Student: The target is a DUF4298 domain-containing protein.

Target sequence: MKKDVIENEKRLNELTDLLNELNEVLDKLEAKTEDLNKLKEYYISEEYMNDVDISNETDEYDDIACGVLSEDLAYDLLGDSHQTSIRMLEIATKMIKEY

Starting binder: RSAELDRYIDALEANVARYRALSDKSMAEWKRRHEEKKRRREDPRSVPVLSAEEIETLRKIAAAVQGIIDAVEKEKRAAQ

In silico complex, binder last:
């Protein structure tokens, strides 16, 4: 039926665009896994504590953004990253189930 | 689709759901510890660590994936 062709052409186009956008973001995420690990290592390091001390005690870091020295921002990102990894497992499982 | 393949896919789904439940519990504990340390004015910084139960569930997920692969390959050989 003509109605079925129109409806499924729209589905094809929307799903194709969605998967292309997702794969572009996944490529970027995959390329950043080492950076995420380095940020994690910095967050729990002694160097972080030293940088917090410098930031609090001097004006040396006044000309740069220091959000990374927050106790919460790296913590929030690590939690969000973990939840996203689980969500990817759940979505992948659902897609496999519909095989 | 074979009953064997269906059983492995069901096992995958079940263990992913269990992993989600275990992760929610461990993440809640990680958040509670973080806030408790902050309240005590102690260093709260830590990274999340997988529990023994989470690791075991991940092993079961890997086994289910391998079972799916083996079942698909077995079905392909039978169809030749």
């Amino acid at each position: 039926m003509k109605k079925d062709v129109i409806e499924n052409e729209k589905r094809l186009n929307e799903l194709t665009d969605l998967l292309n956008e997702l794969n572009e973001v996944l490529d970027k995420l995959e390329a950043k896994t080492e950076d995420l690990n380095k940020l994690k290592e910095y967050y729990i390091s002694e160097e972080y504590m030293n940088d917090v001390d410098i930031s609090n005690e001097t004006d040396e870091y006044d000309d740069i953004a220091c959000g990374v020295l927050s106790e919460d921002l790296a913590y929030d990102l690590l939690g969000d990253s973990h939840q996203t990894s689980i969500r990817m497992l759940e979505i992948a499982t659902k897609m496999i189930k519909e095989y | 689709r074979s009953a064997e393949l269906d059983r492995y896919i069901d096992a995958l789904e079940a263990n992913v759901a269990r992993y989600r439940a275990l992760s929610d519990k461990s993440m809640a504990e990680w958040k509670r510890r973080h806030e408790e340390k902050k309240r005590r004015r102690e260093d709260p910084r830590s990274v999340p660590v997988l529990s023994a139960e989470e690791i075991e569930t991940l092993r079961k997920i890997a086994a289910a994936v391998q079972g799916i692969i083996d079942a698909v390959e077995k079905e392909k050989r039978a169809a030749q």

All structures and binding effects here are computed predictions, not experimental measurements.

In the first round, what does changing the binder's proline 48 to leucine do?

Tutor: The variant is predicted to bind more tightly. Pro48, in the binder's loop, has no stable contact with the target, whereas leucine packs against the target's His82. Its longer nonpolar side chain probably covers a ring that proline leaves exposed. This becomes the running best.

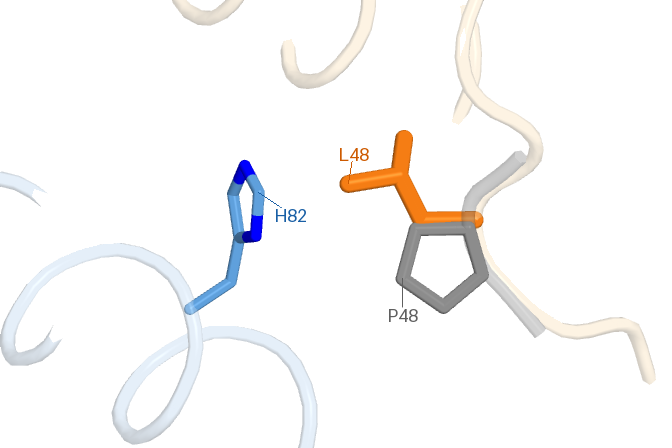
Proline 48 to leucine beside the target's His82, with the old side chain gray, the new one orange and target residues blue. Dashes in these pictures mark polar contacts in a single prediction; some don't hold up in repeat predictions, and the text doesn't count them.

Student: What about lysine 38 to methionine?

Tutor: That is expected to reduce affinity. Lys38, in the binder's first helix, forms a salt bridge with the target's Asp72. Methionine rests against the target's Glu71 instead, but a neutral side chain seems a poor trade beside these acidic residues. Lysine stays.

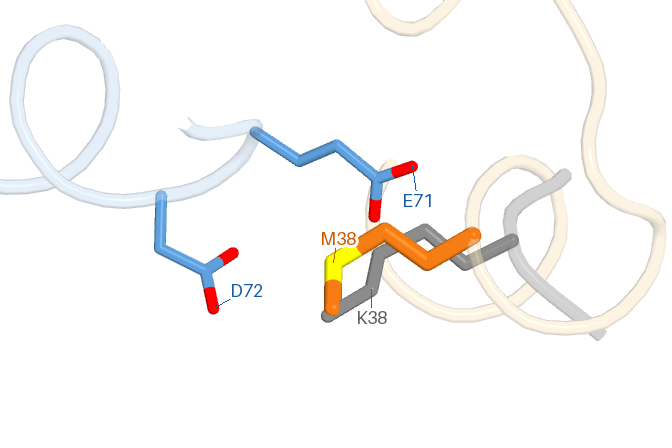
Lysine 38 to methionine, with the target's Glu71 and Asp72.

Student: And glutamate 13 to asparagine, lysine 31 to tyrosine and histidine 34 to tyrosine together?

Tutor: Predicted binding is much weaker, with no reliable placement of the binder. In the running best, Glu13 pairs with the target's Lys97, Lys31 only grazes its Tyr75, and His34 hydrogen-bonds to its Asp72 while packing on Tyr75. Disturbing polar contacts far apart along the first helix may be the cause, but no single substitution can be blamed. None is kept.

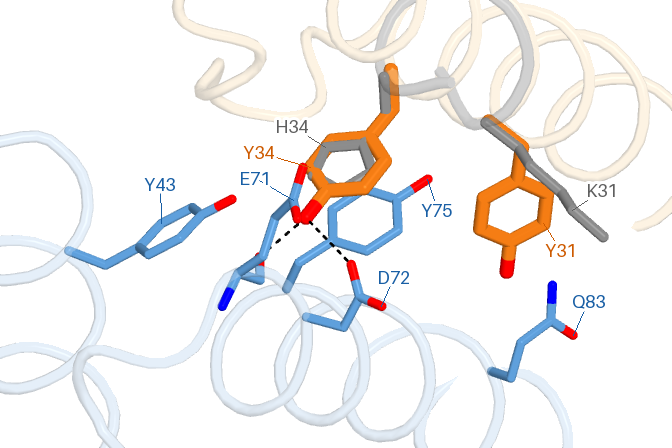
Histidine 34 to tyrosine and lysine 31 to tyrosine, with target residues including Glu71, Asp72 and Tyr75.

Student: How does glutamate 13 to isoleucine fare?

Tutor: It is predicted to bind more weakly. Isoleucine packs against the target's Thr93 and Lys97 as glutamate does, but cannot form the salt bridge to Lys97. The binder's Asp10 takes up that pairing, apparently without making up the loss, so Glu13 remains.

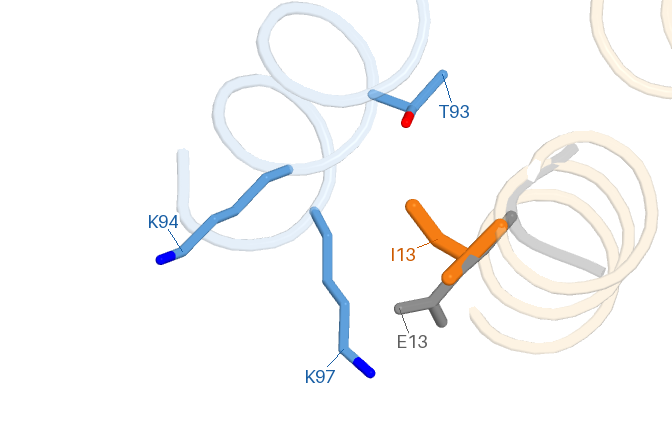
Glutamate 13 to isoleucine, with the target's Thr93, Lys94 and Lys97.

Student: What happens with arginine 1 to asparagine?

Tutor: A large drop in affinity is expected. Arg1, at the binder's amino terminus, hydrogen-bonds to the backbone of the target's Lys97, while asparagine makes no lasting contact. Arginine's reach probably helps secure this end of the interface, and it is retained.

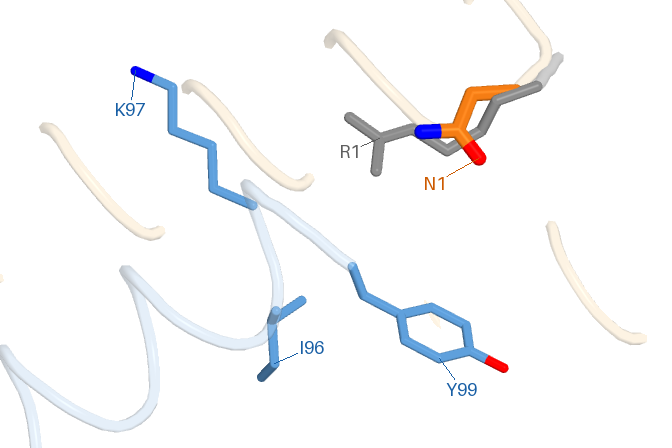
Arginine 1 to asparagine, with the target's Ile96, Lys97 and Tyr99.

Student: Suppose we combine serine 23 to leucine, aspartate 24 to glutamate and tryptophan 30 to leucine?

Tutor: That variant is predicted to bind far more weakly, and its position on the target is uncertain. Beforehand, Ser23 hydrogen-bonds to the target's His82, Asp24 just brushes its Gln83, and Trp30 lies across its Tyr75, Leu78 and Gly79. Leucine offers neither serine's hydroxyl nor tryptophan's broad ring, so either loss could matter. The set is discarded.

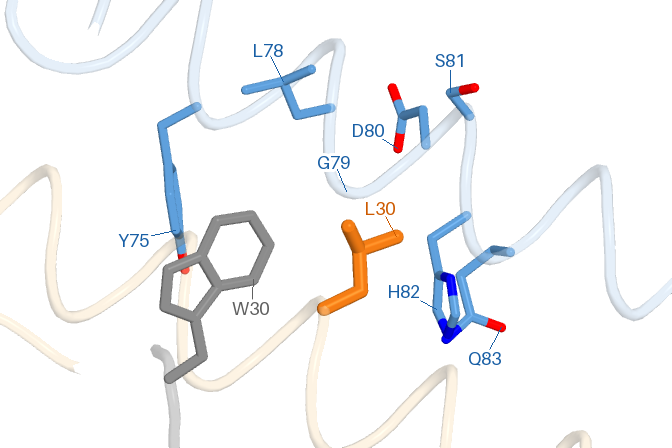
Tryptophan 30 to leucine, overlaid on the earlier design's pose, with target residues including Tyr75, Leu78 and Gly79.

Student: And tyrosine 19 to glutamate with serine 46 to alanine and valine 47 to alanine?

Tutor: Expected affinity falls sharply, and no dependable pose emerges. Tyr19, in the first helix, normally packs against the target's Ile86 and Leu89. In the loop, Val47 contacts the target's Lys40 and Ile44, and Ser46 hardly reaches the surface. Placing a charge against nonpolar residues is a plausible cause, though this round cannot isolate it. All three are dropped.

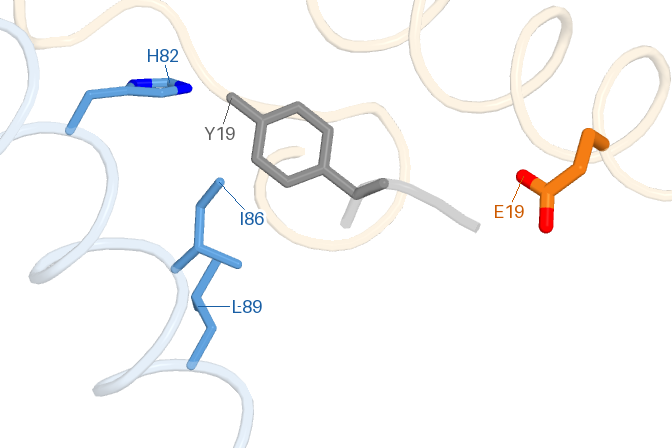
Tyrosine 19 to glutamate, overlaid on the earlier design's pose, with the target's His82, Ile86 and Leu89.

Student: What does threonine 57 to valine do?

Tutor: It is expected to enhance affinity. The position lies in the binder's second helix, and neither residue has a persistent target contact, so the interface doesn't explain the gain. Val57 joins Leu48 in the running best.

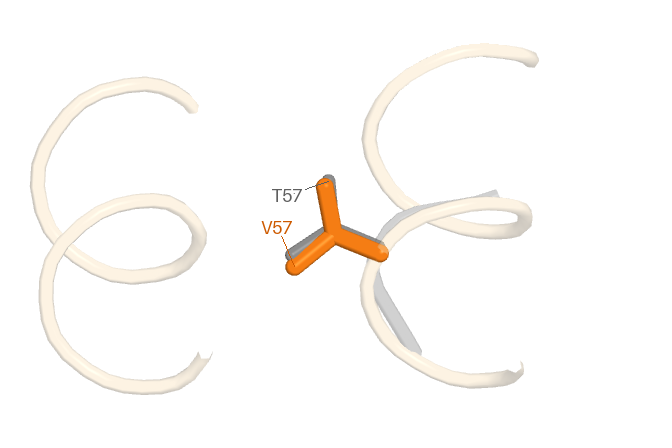
Threonine 57 to valine, with no target residue close enough to draw.

Student: How about glutamate 13 to arginine?

Tutor: The prediction is much weaker binding. Arginine still packs against the target's Thr93 and Lys97, but it puts a positive charge where glutamate made a salt bridge, and again the binder's Asp10 pairs with Lys97. Removing the charge is unfavorable and reversing it appears more so, which suggests this site prefers an acid. Glu13 stays.

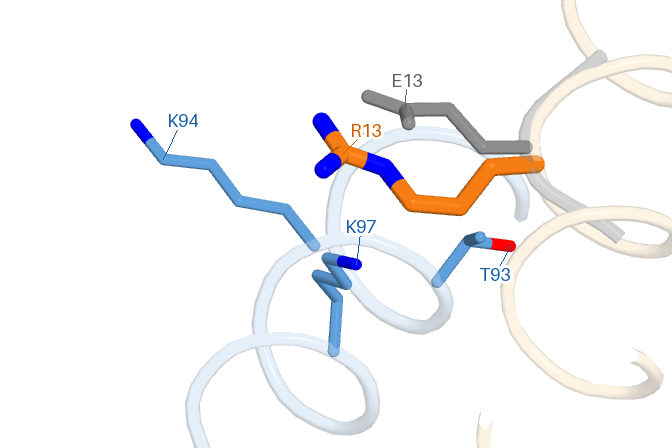
Glutamate 13 to arginine, with the target's Thr93, Lys94 and Lys97.

Student: And leucine 48 to isoleucine?

Tutor: This design is predicted to bind more weakly. Both isomers pack against the target's His82, but with isoleucine the binder's Arg45 loses its hydrogen bond to the backbone of the target's Tyr43, and Val47 leaves the target's Ile44. New contacts form elsewhere, yet branching next to the backbone may suit this loop less well. Leucine is kept.

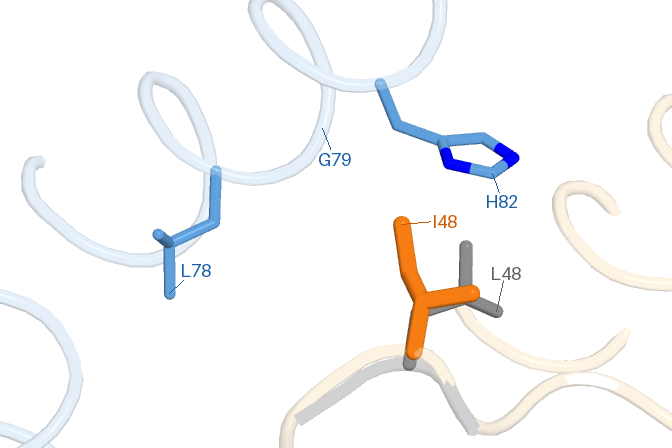
Leucine 48 to isoleucine, with the target's Leu78, Gly79 and His82.

Student: What comes of leucine 12 to phenylalanine, histidine 34 to arginine and lysine 38 to arginine?

Tutor: Together they are expected to reduce affinity greatly, leaving no trustworthy pose. Leu12 ordinarily sits against the target's Thr93, while His34 and Lys38 engage its Asp72. The arginines bring positive charge to an acidic patch, but all three replacements are bulkier and might fit poorly. Their effects cannot be separated, and none is adopted.

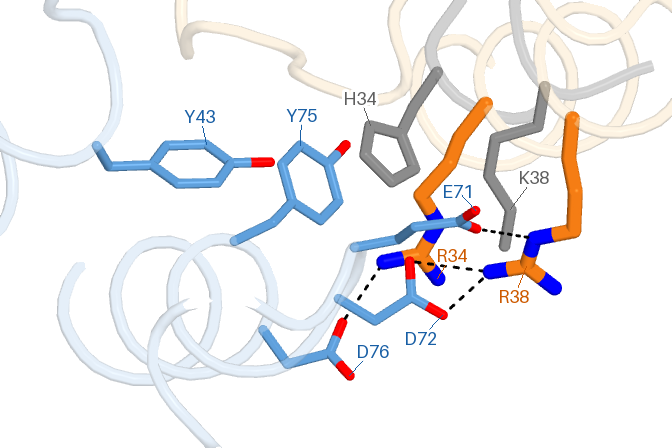
Histidine 34 to arginine and lysine 38 to arginine, with target residues including Glu71, Asp72 and Tyr75.

Student: What about alanine 17 to lysine, proline 44 to tryptophan and isoleucine 69 to lysine?

Tutor: This combination is predicted to bind more tightly. In the loop, Pro44 touches only the target's Glu71, whereas tryptophan packs against its Tyr43, Tyr48, Val52, Ser70 and Glu71 and hydrogen-bonds to Tyr48. A large ring with a hydrogen-bond donor suits such a partly aromatic surface. The binder's Tyr19 also shifts from the target's Leu89 to His82.

Position 17 in the first helix and position 69 in the second make no sustained target contact before or after. Tryptophan is therefore the likeliest contributor, though it is not tested alone. All three enter the running best.

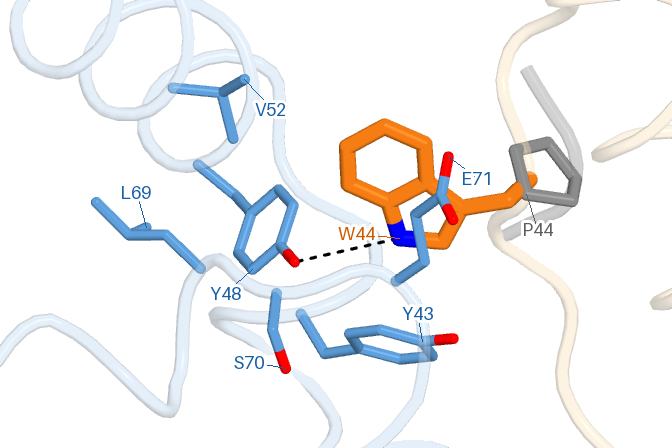
Proline 44 to tryptophan, with target residues including Tyr43, Tyr48, Val52 and Glu71.

Student: How does glutamate 56 to glutamine compare?

Tutor: Predicted affinity is essentially unchanged. Neither side chain engages the target from this spot in the second helix, which may be why the charge matters little. The running best keeps glutamate.

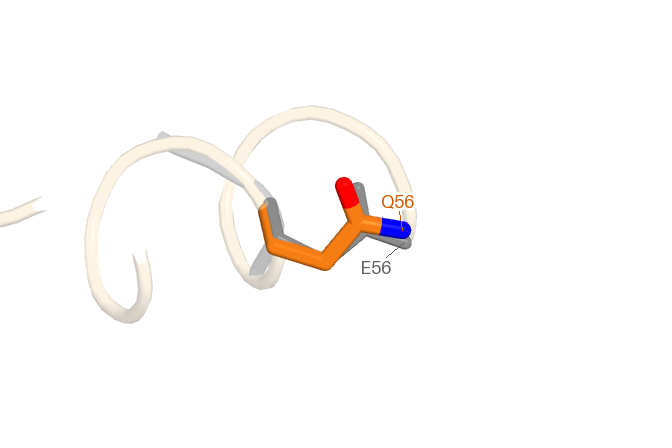
Glutamate 56 to glutamine, with no target residue near enough to show.

Student: And aspartate 6 to glutamate?

Tutor: It is expected to bind about as well as the running best. The substitution lengthens an acidic side chain early in the first helix, and neither version has a regular target contact. Asp6 remains.

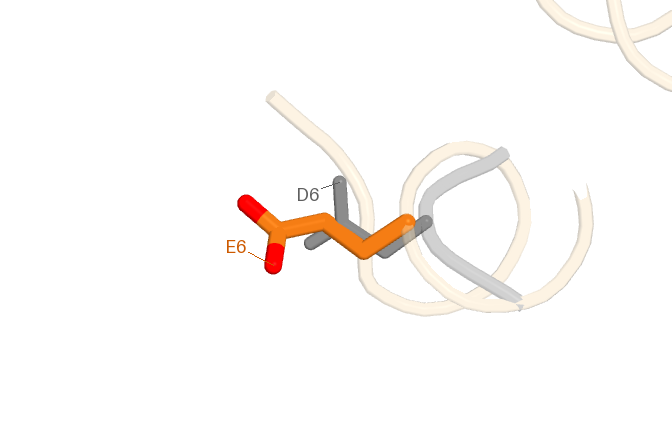
Aspartate 6 to glutamate, with no target residue in drawing range.

Student: What does valine 47 to tyrosine bring?

Tutor: Weaker binding is predicted. Valine packs against the target's Lys40, whereas tyrosine lies against its Ile44, and the binder's Trp44 loses contact with the target's Tyr43. The larger ring may unsettle the neighboring loop contacts, so valine stays.

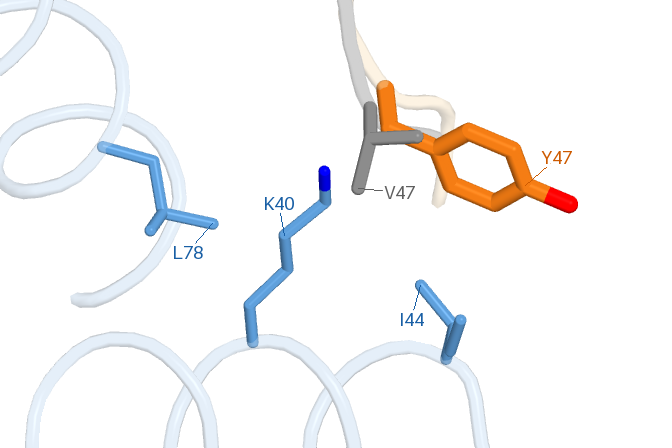
Valine 47 to tyrosine, with the target's Lys40, Ile44 and Leu78.

Student: What if we change leucine 12 to serine?

Tutor: That is expected to reduce affinity substantially. Leucine packs against the target's Thr93, which the small, polar serine scarcely reaches. Lost nonpolar packing is a likely reason, and serine is also less inclined to form a helix. Leu12 is retained.

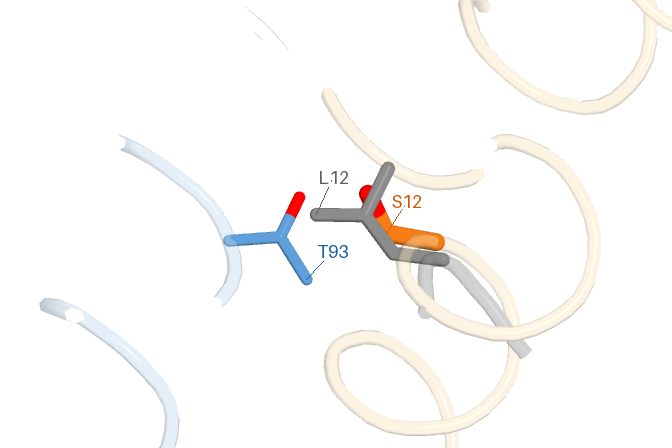
Leucine 12 to serine, with the target's Thr93.

Student: How about lysine 38 to asparagine?

Tutor: The variant is predicted to bind more weakly. Like lysine in the running best, asparagine packs against the target's Glu71, but it replaces the salt bridge to the target's Asp72 with a hydrogen bond. A neutral polar partner seems insufficient, so it is set aside.

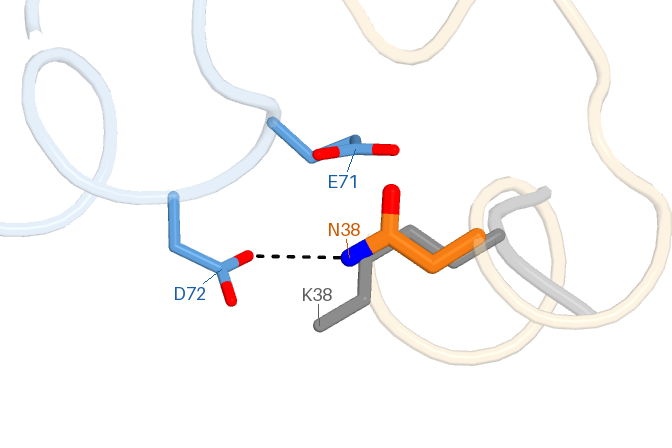
Lysine 38 to asparagine, with the target's Glu71 and Asp72.

Student: And lysine 38 to leucine?

Tutor: Affinity is expected to fall. Leucine preserves the packing on the target's Glu71 but gives up the bridge to its Asp72. Methionine, asparagine and leucine all lack lysine's charge, which points to that pairing as the useful feature. Arginine appears only alongside other substitutions, so its own effect is unknown. Lys38 stays.

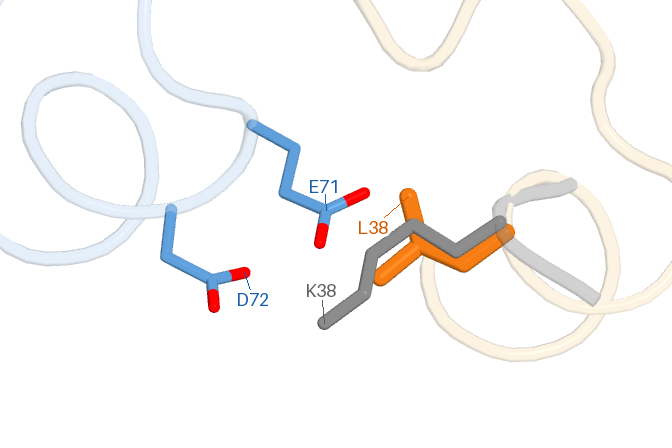
Lysine 38 to leucine, with the target's Glu71 and Asp72.

Student: What does serine 46 to tyrosine do?

Tutor: It is predicted to bind more weakly. Serine only skims the target's Tyr43, and tyrosine does little more, brushing that residue and the target's Tyr75. The binder's Val47 regains the target's Ile44 while Met27 loses the target's His82, but these shifts give no clear explanation. Serine is kept.

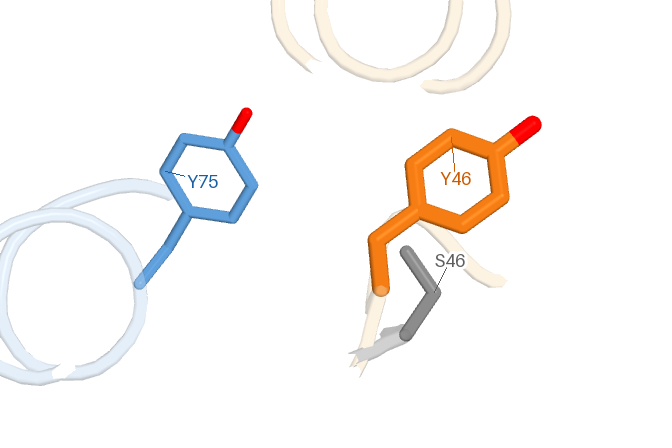
Serine 46 to tyrosine, with the target's Tyr75.

Student: Which design is best overall?

Tutor: The one carrying proline 48 to leucine, threonine 57 to valine, alanine 17 to lysine, proline 44 to tryptophan and isoleucine 69 to lysine. It is predicted to bind much more tightly than the starting design, with a confidently modelled interface.

Final sequence: RSAELDRYIDALEANVKRYRALSDKSMAEWKRRHEEKKRRREDWRSVLVLSAEEIEVLRKIAAAVQGIKDAVEKEKRAAQ

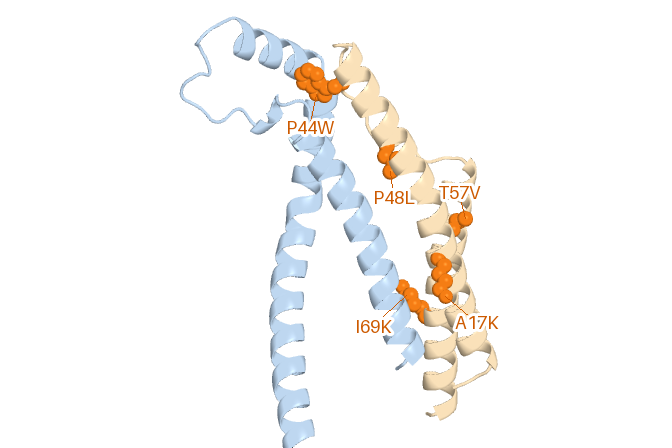
The whole final complex, with the target pale blue, the binder pale orange and side chains that differ from the start as orange spheres.

Student: So what does this target want from a binder?

Tutor: The predictions favor a long helix with well-matched side chains at both ends. At one end, they favor Arg1 reaching the target's backbone at Ile96 and Lys97, nonpolar Leu12 against its Thr93, and acidic Glu13 beside its Lys97. At the other, they favor positively charged Lys38 beside its Asp72.

Between them, the binder's Tyr19, Met27 and Trp30 pack along the target's helix, while Arg20, Ser23 and His34 supply polar contacts. These look worth preserving, though none is tested alone.

In the binder's loop, the predictions favor leucine at 48 against the target's His82, compact residues at 46 and 47, and probably tryptophan at 44 against the target's Tyr43 and Tyr48, with Arg45 gripping nearby. Val57 is also favored, for reasons the contacts don't reveal.

They argue against shortening Arg1 or Leu12 to small polar residues, neutralizing or reversing Glu13, neutralizing Lys38, placing tyrosine at 46 or 47, and using isoleucine at 48.